Mutating an antibody Fv against tubulin-specific chaperone A

The target was tubulin-specific chaperone A from Filarioidea: MADPAVLRDISIKTGVVKRLVKELCYYEKEEEKSVIKLQAMQGSSDADEHVVKKQIELIQETKQMIPECARRLMNSVESLKKVISEHEAILQNTPEYIAAIEQIKTGTEEYLKIKEATREG

The starting Fv, numbered sequentially along each chain, was: VH: QVQLVQSGAEVKKPGASVKVSCKASGYTFTDELFHWVRQAPGQGLEWMGRIIVDDGGTKYAPRLQDRVTMTRDTSTSTVYMELSSLRSEDTAVYYCARPISIVDPGMAVWGQGTTVTVSS VL: DVVMTQSPLSLPVTLGQPASISCKSSQSPDDVVLYYFFNWFQQRPGQSPRRLIYKASNRDSGVPDRFSGSGSGTDFTLKISRVEAEDVGVYYCMQNLLLPYTFGQGTRLEIK

Structure prediction before any mutation:
Amino acid sequence: MADPAVLRDISIKTGVVKRLVKELCYYEKEEEKSVIKLQAMQGSSDADEHVVKKQIELIQETKQMIPECARRLMNSVESLKKVISEHEAILQNTPEYIAAIEQIKTGTEEYLKIKEATREG
Amino acid sequence: QVQLVQSGAEVKKPGASVKVSCKASGYTFTDELFHWVRQAPGQGLEWMGRIIVDDGGTKYAPRLQDRVTMTRDTSTSTVYMELSSLRSEDTAVYYCARPISIVDPGMAVWGQGTTVTVSS
Amino acid sequence: DVVMTQSPLSLPVTLGQPASISCKSSQSPDDVVLYYFFNWFQQRPGQSPRRLIYKASNRDSGVPDRFSGSGSGTDFTLKISRVEAEDVGVYYCMQNLLLPYTFGQGTRLEIK
Repeated sequence: MADPAVLRDISIKTGVVKRLVKELCYYEKEEEKSVIKLQAMQGSSDADEHVVKKQIELIQETKQMIPECARRLMNSVESLKKVISEHEAILQNTPEYIAAIEQIKTGTEEYLKIKEATREG
Repeated sequence: QVQLVQSGAEVKKPGASVKVSCKASGYTFTDELFHWVRQAPGQGLEWMGRIIVDDGGTKYAPRLQDRVTMTRDTSTSTVYMELSSLRSEDTAVYYCARPISIVDPGMAVWGQGTTVTVSS
Repeated sequence: DVVMTQSPLSLPVTLGQPASISCKSSQSPDDVVLYYFFNWFQQRPGQSPRRLIYKASNRDSGVPDRFSGSGSGTDFTLKISRVEAEDVGVYYCMQNLLLPYTFGQGTRLEIK
């Protein structure tokens, strides 16, 4: 039977990964929305040069948050992996283990998406 | 399928004006914008300006803003570019171009080009 | 105005070999927004320009997958993995972020 303190630690760390994935997705969605808005401004007679430049600044600010969030995500994924590897024998088939593995996969996939986009530059 | 068909070639003398047309077909001629781009013989591409069909709003390249006028006629799905006070260096192929969606305001679809020759 | 500087300006290539074209924008290195407004065009002999790539890396409909775009900041690249005879022409980079919109000088691709 798995140690309750280890299960609690894994659940907490899984929650941190999950929140950082959500935060990263939020910034990516905000960036996408802001770019679409800028493109619509360029097709509009009403948007002047000043409004366009402010929108560009907003996109830059949102985009700057993504690398920092991605670094925190990967650190949290590595921390969770470490705890799992140290206790793997006693964790099999626990709900906490299954949830952690799923979030490690999700978090790693999101991180690699950001790293791939950066390397293409 | 969106197509842009431009008016025929023109030969002009220095000091004259030229008006090139670009007729859109294949989809609804609505809240779209059209770019005009020119290319002198053996030279690269120069963006001249764009017009928004809905309200006729224009933005022109600063080098040309004193001489270029862009208009549209929504009843015929046609946009126009007029360049006045022509000089020999205005000899070029003139293209219209448009986006295919409101979220991509780029030059996805191009007309066949209109050759304008300015000679004395 | 934003100056778009291409290299090389002349690119002789053997059929079946890769080709690479570079484009640099004169905008500030800190402007990460340019990526979304960066385009590549192809102009075959005697034809109108054709957009190949938009948003730096997205191929337009009907563009063969041997064409790819990449870049970040102010430095962008168009690659052709295996050049075919139909690829002969002039290639232009272009930005539509800041008015006036501007093109690079063009890169003439020819078959040796």

All structures and changes in binding described here were computed, and none was measured in the lab.

The first candidate paired H:I52Q with L:K55H (H: and L: mark the heavy and light chains; target residues have no prefix). H:I52 had rested against the target's G43, S44 and S45, while L:K55 only grazed Q39. Predicted engagement faded relative to the starting design, which remained the reference. The variant could not be placed reliably, so neither mutation could be singled out.

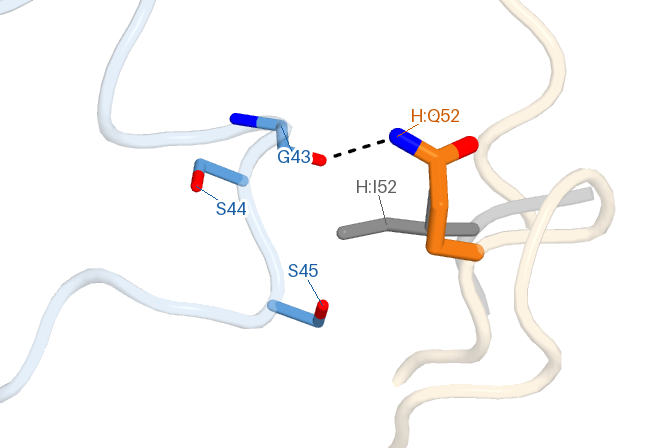
H:I52Q beside G43, S44 and S45, with the old side chain gray, the new one orange and target residues blue. These views use one predicted model apiece and draw its polar contacts as dashes; the discussion ignores those that don't recur across predictions.

L:D31P replaced an aspartate in CDR-L1 that had no steady contact with the target. Predicted binding worsened, and no dependable pose emerged. Lost contacts did not explain this, but proline restricts the backbone and may have distorted the loop.

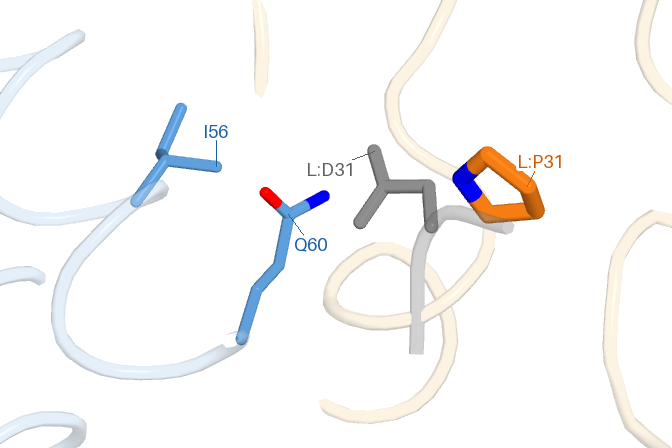
L:D31P with the target's I56 and Q60.

Next came H:I102W, at a position without steady contact, and L:Y36F, where tyrosine had hydrogen-bonded to E31 and packed against E31 and V35. The pair was predicted to hurt binding, and its placement was uncertain. Phenylalanine lacks the hydroxyl for that bond, although the bulky tryptophan could equally have been responsible.

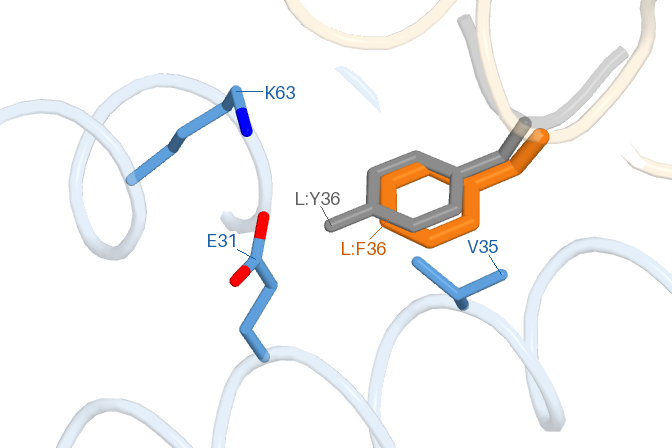
L:Y36F with the target's E31, V35 and K63.

L:Y36R changed only that tyrosine next to E31 and V35. With it applied, binding was presumably reduced. No convincing pose showed arginine pairing with E31, and its positive charge may have been unwelcome near K63.

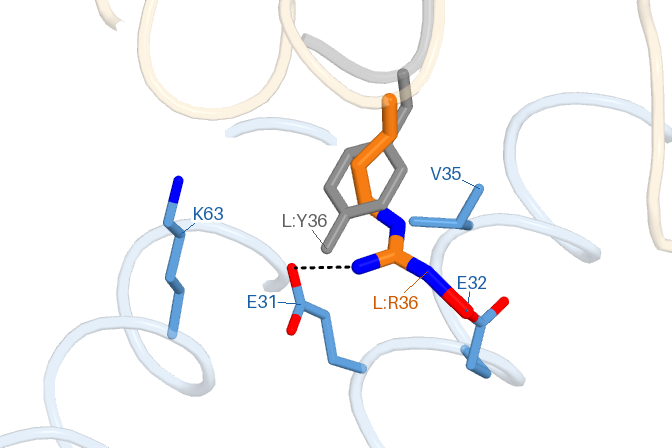
L:Y36R with the target's E31, E32, V35 and K63.

Another candidate combined H:P99A, L:D30Y, L:V32L and L:Y35Q. L:V32 had packed against Q60 and L:D30 had brushed it, while the other two lacked steady contacts. This binder was likely looser than the reference. Its modelled position was too uncertain to reveal why, and the result was no verdict on any individual mutation.

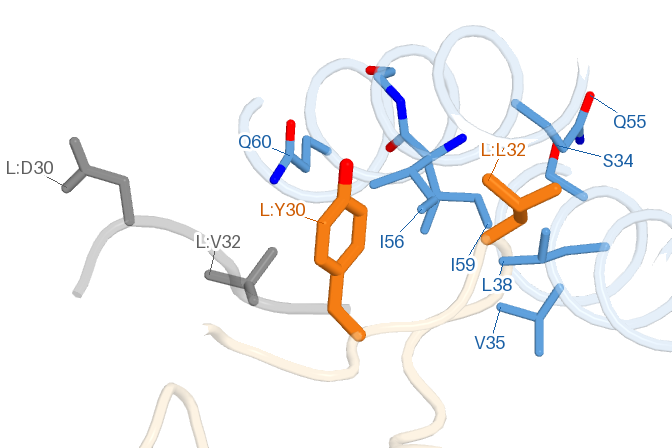
L:V32L and L:D30Y laid onto the earlier pose, with the target's L38, I56, E57, I59 and Q60.

H:V103H altered a CDR-H3 valine that lightly touched I36 and Q39. Predicted engagement remained steady, and the reference was kept. The histidine made a backbone hydrogen bond to Q39, which apparently added little.

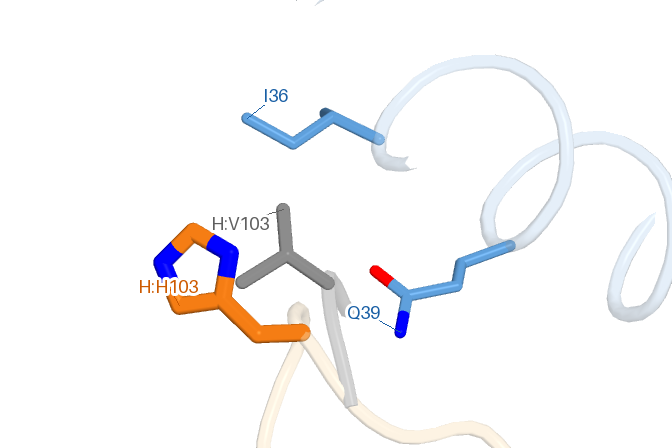
H:V103H with the target's I36 and Q39.

H:R50S, H:P105N, L:V33S and L:N96Q were tried together. H:R50 and L:N96 had hydrogen-bonded with Q42, H:P105 had leaned on Q39, and L:V33 had sat against I56, I59 and Q60. Computed binding worsened, with no trustworthy pose. Putting so many contacts at risk at once left the cause unresolved.

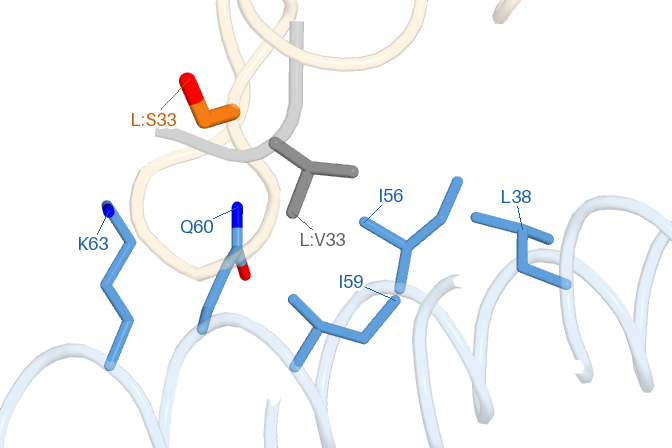
L:V33S laid onto the earlier pose, with the target's L38, I56, I59, Q60 and K63.

L:D31Q came with L:F37N. The aspartate had no regular partner, whereas the phenylalanine had covered L38, Q39 and Q42. The change was predicted to hurt binding, and the complex was poorly defined. A small polar asparagine would plausibly cover this helical surface less well than an aromatic ring, though it was not tested alone.

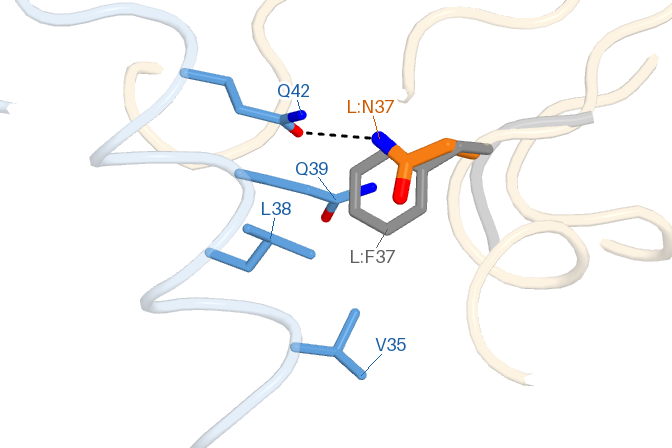
L:F37N with the target's V35, L38, Q39 and Q42.

L:V32L then returned alongside L:Y35E. The valine had contacted Q60, and the tyrosine had touched nothing consistently. With both applied, predicted binding was enhanced, and this candidate became the reference. L:L32 reached across Q60, K63 and Q64 and made a backbone hydrogen bond to Q60, while L:E35 formed a salt bridge with K63. Elsewhere, L:Y36 gained a hydrogen bond to K63 and L:L97 lost its backbone bond to Q42. Broader packing and complementary charge may both have contributed.

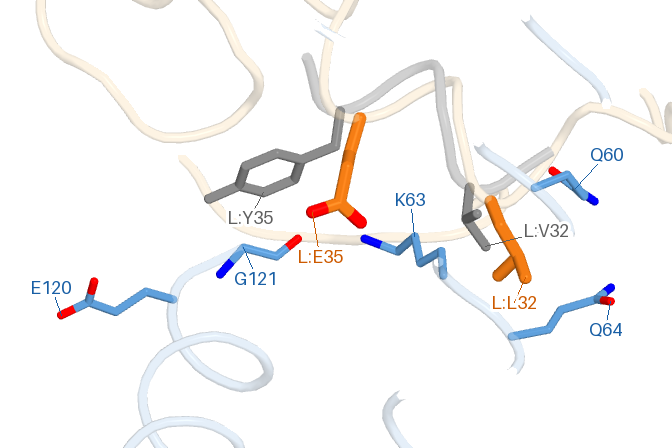
L:V32L and L:Y35E with the target's Q60, K63, Q64, E120 and G121.

On that background, H:D55L and L:Y101S replaced a CDR-H2 aspartate that hydrogen-bonded to S45 and a CDR-L3 tyrosine that skimmed Q42. The binder was predicted to be far looser than the reference and could not be placed with confidence. Leucine's side chain cannot bond to a serine hydroxyl, which offered one possible reason; removing the tyrosine ring was another.

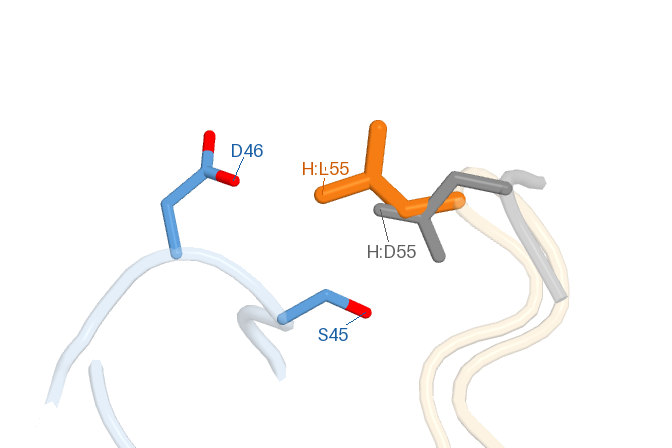
H:D55L laid onto the earlier pose, with the target's S45 and D46.

The next candidate carried H:P105S, L:P29E, L:D30Y and L:Y36Q. In the reference, H:P105 lay against Q39 and Q42, L:P29 made a backbone hydrogen bond to Q60, and L:D30 touched I56. L:Y36 bonded to E31 and K63 and packed against E31 and V35. Predicted engagement intensified, and all four mutations were carried forward.

H:S105 now hydrogen-bonded to Q42, and L:Y30 spread over I56 and E57. L:Q36 retained the E31 bond and V35 contact, while L:E29 only grazed Q60. In addition, L:V33 gained a backbone bond to Q60, L:F37 reached V35, and H:I52 let go of S45. The serine hydroxyl and the larger surface of L:Y30 plausibly helped, but their effects were not separated from the rest.

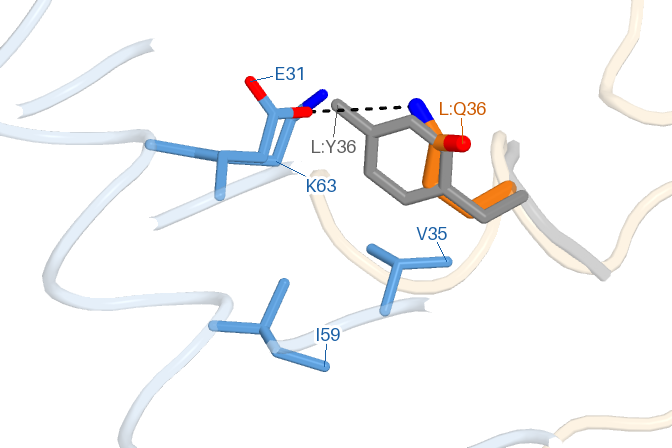
L:Y36Q with the target's E31, V35, I59 and K63.

L:V33A shortened a residue that packed against I56, I59 and Q60 and made a backbone bond to Q60. Predicted binding improved, making this the reference. Alanine gave up I56 but kept the other contacts, while L:Y30 gained packing against Q60 and L:D31 gained a backbone bond to it. The smaller side chain probably let CDR-L1 settle more closely around Q60.

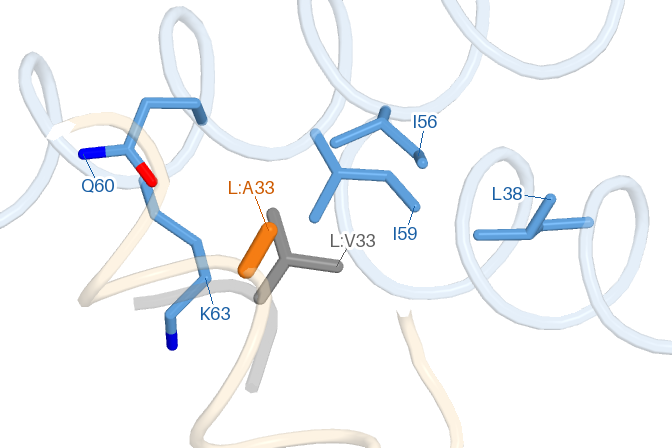
L:V33A with the target's L38, I56, I59, Q60 and K63.

L:E29Q removed the charge from a residue that scarcely touched Q60. The change was predicted to hurt binding severely. The Fv adopted a different pose, in which the glutamine had no steady contact. Direct contacts did not explain so large a loss; perhaps glutamate influenced the loop's shape or electrostatics.

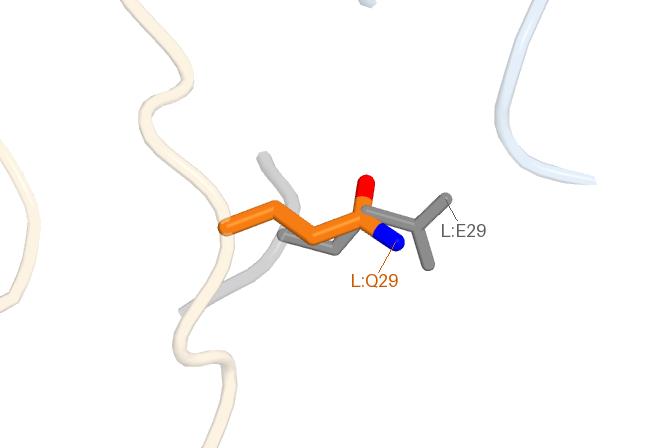
L:E29Q, with the old binder laid onto the new pose and no target residue close enough to draw.

H:P99A and H:V103Y were then combined with the reversions H:S105P and L:Q36Y. H:P99 had no steady contact, H:V103 brushed I36 and Q39, H:S105 touched Q39 and bonded to Q42, and L:Q36 now rested on V35 and K63. With these applied, computed binding was reduced. H:Y103 nevertheless packed against I36 and made a backbone bond to Q39, and L:Y36 bonded to E31 and K63 with wider packing. H:A99 still lacked steady contact. Proline's loss of the Q42 hydrogen bond may have mattered, though the cause was not isolated.

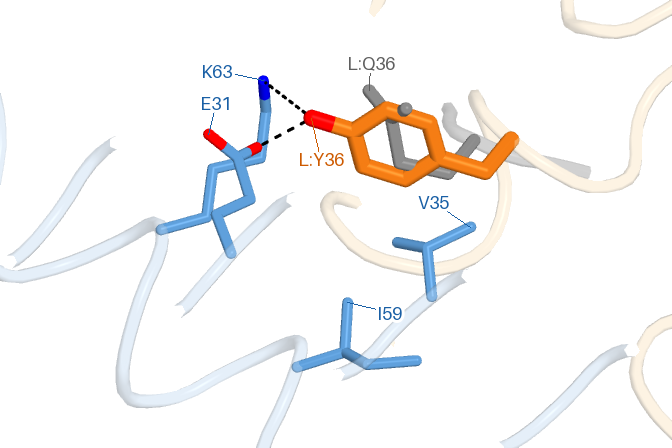
L:Q36Y with the target's E31, V35, I59 and K63.

L:Q36Y was also tried with H:I52V, L:E35Q and L:N96Q. Beforehand, L:Q36 contacted V35 and K63, H:I52 covered G43 and S44, L:E35 paired with K63, and L:N96 made a backbone bond to Q42. This binder was predicted to be looser than the reference. L:Y36 again bonded to E31 and K63, L:Q96 kept the Q42 bond, and H:R50 gained bonds to the backbone of Q42 and S44. However, the salt bridge vanished, H:V52 lost G43, and L:A33 lost its Q60 packing, as it had in the previous candidate. Those losses may have outweighed the added hydrogen bonds.

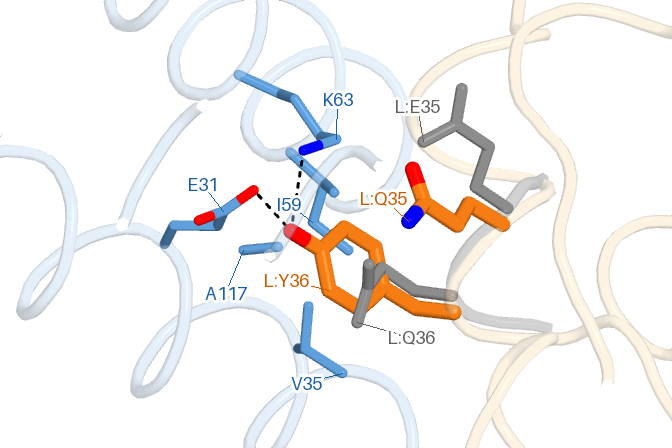
L:Q36Y and L:E35Q with the target's E31, V35, I59, K63 and A117.

L:S57R and L:Y101W enlarged a CDR-L2 serine lying against G121 and the tyrosine that skimmed Q42. Predicted engagement remained steady, so the reference stood. Arginine bonded to the backbone of A117 and tryptophan packed against Q42, apparently without net benefit.

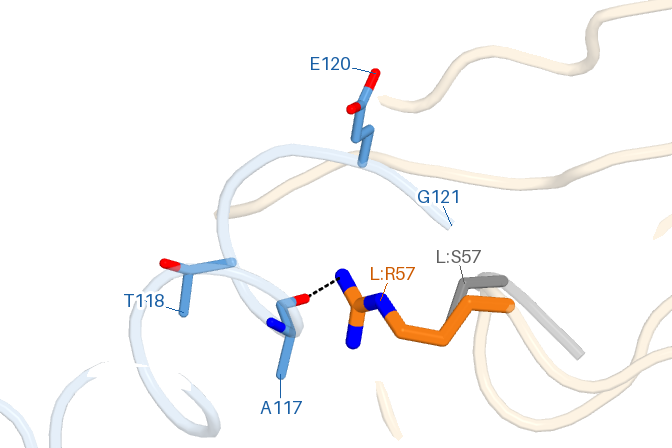
L:S57R with the target's A117, T118, E120 and G121.

L:Y30P replaced the tyrosine that lay across I56, E57 and Q60 and hydrogen-bonded to E57. Predicted binding worsened greatly. The pose changed, and proline held no steady contact. Losing the aromatic surface while constraining the backbone probably disrupted the fit of CDR-L1.

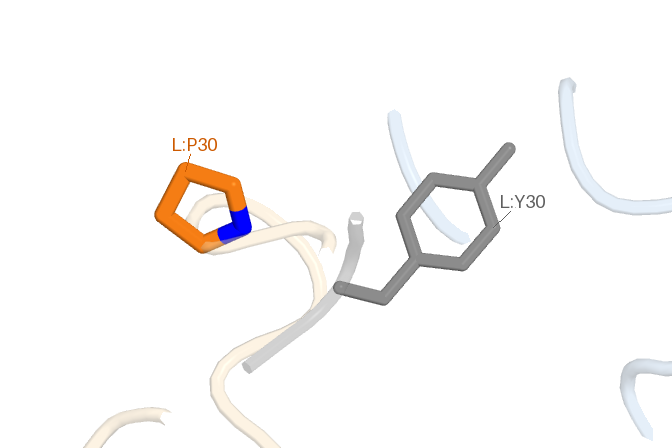
L:Y30P, with the old binder laid onto the new pose and no target residue near enough to show.

The best design overall was the candidate that introduced L:V33A, which also carried H:P105S, L:P29E, L:D30Y, L:V32L, L:Y35E and L:Y36Q. Its predicted binding was far better than that of the starting design, with moderate confidence in the modelled interface.

Its sequence was: VH: QVQLVQSGAEVKKPGASVKVSCKASGYTFTDELFHWVRQAPGQGLEWMGRIIVDDGGTKYAPRLQDRVTMTRDTSTSTVYMELSSLRSEDTAVYYCARPISIVDSGMAVWGQGTTVTVSS VL: DVVMTQSPLSLPVTLGQPASISCKSSQSEYDLALEQFFNWFQQRPGQSPRRLIYKASNRDSGVPDRFSGSGSGTDFTLKISRVEAEDVGVYYCMQNLLLPYTFGQGTRLEIK

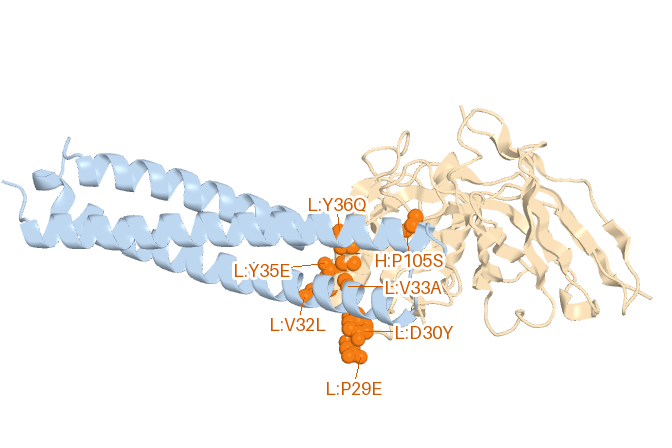
The whole final complex, with the target pale blue, the binder pale orange and side chains that differ from the start as orange spheres.

The predictions favored a binder whose CDR-L1 fitted closely against the target helix from I56 to Q64, with backbone hydrogen bonds around Q60. That fit featured an aromatic residue at L:30, leucine at L:32, a small alanine at L:33 and an acid at L:35 facing K63. Glutamate was strongly preferred to glutamine at L:29 despite little contact. Around Q42, the favored design offered an aromatic ring at L:37 and a small hydrogen-bonding side chain at H:105, while H:I52 and H:D55 met the stretch from G43 to S45. Of these preferences, only those at L:29, L:30 and L:33 were isolated by single mutations.

The predictions argued against proline at L:30 or L:31 and arginine at L:36. They also gave no reason to pursue extra contacts for their own sake: tyrosine at L:36 touched more of the target than glutamine, yet both combinations that restored it were predicted to bind less well.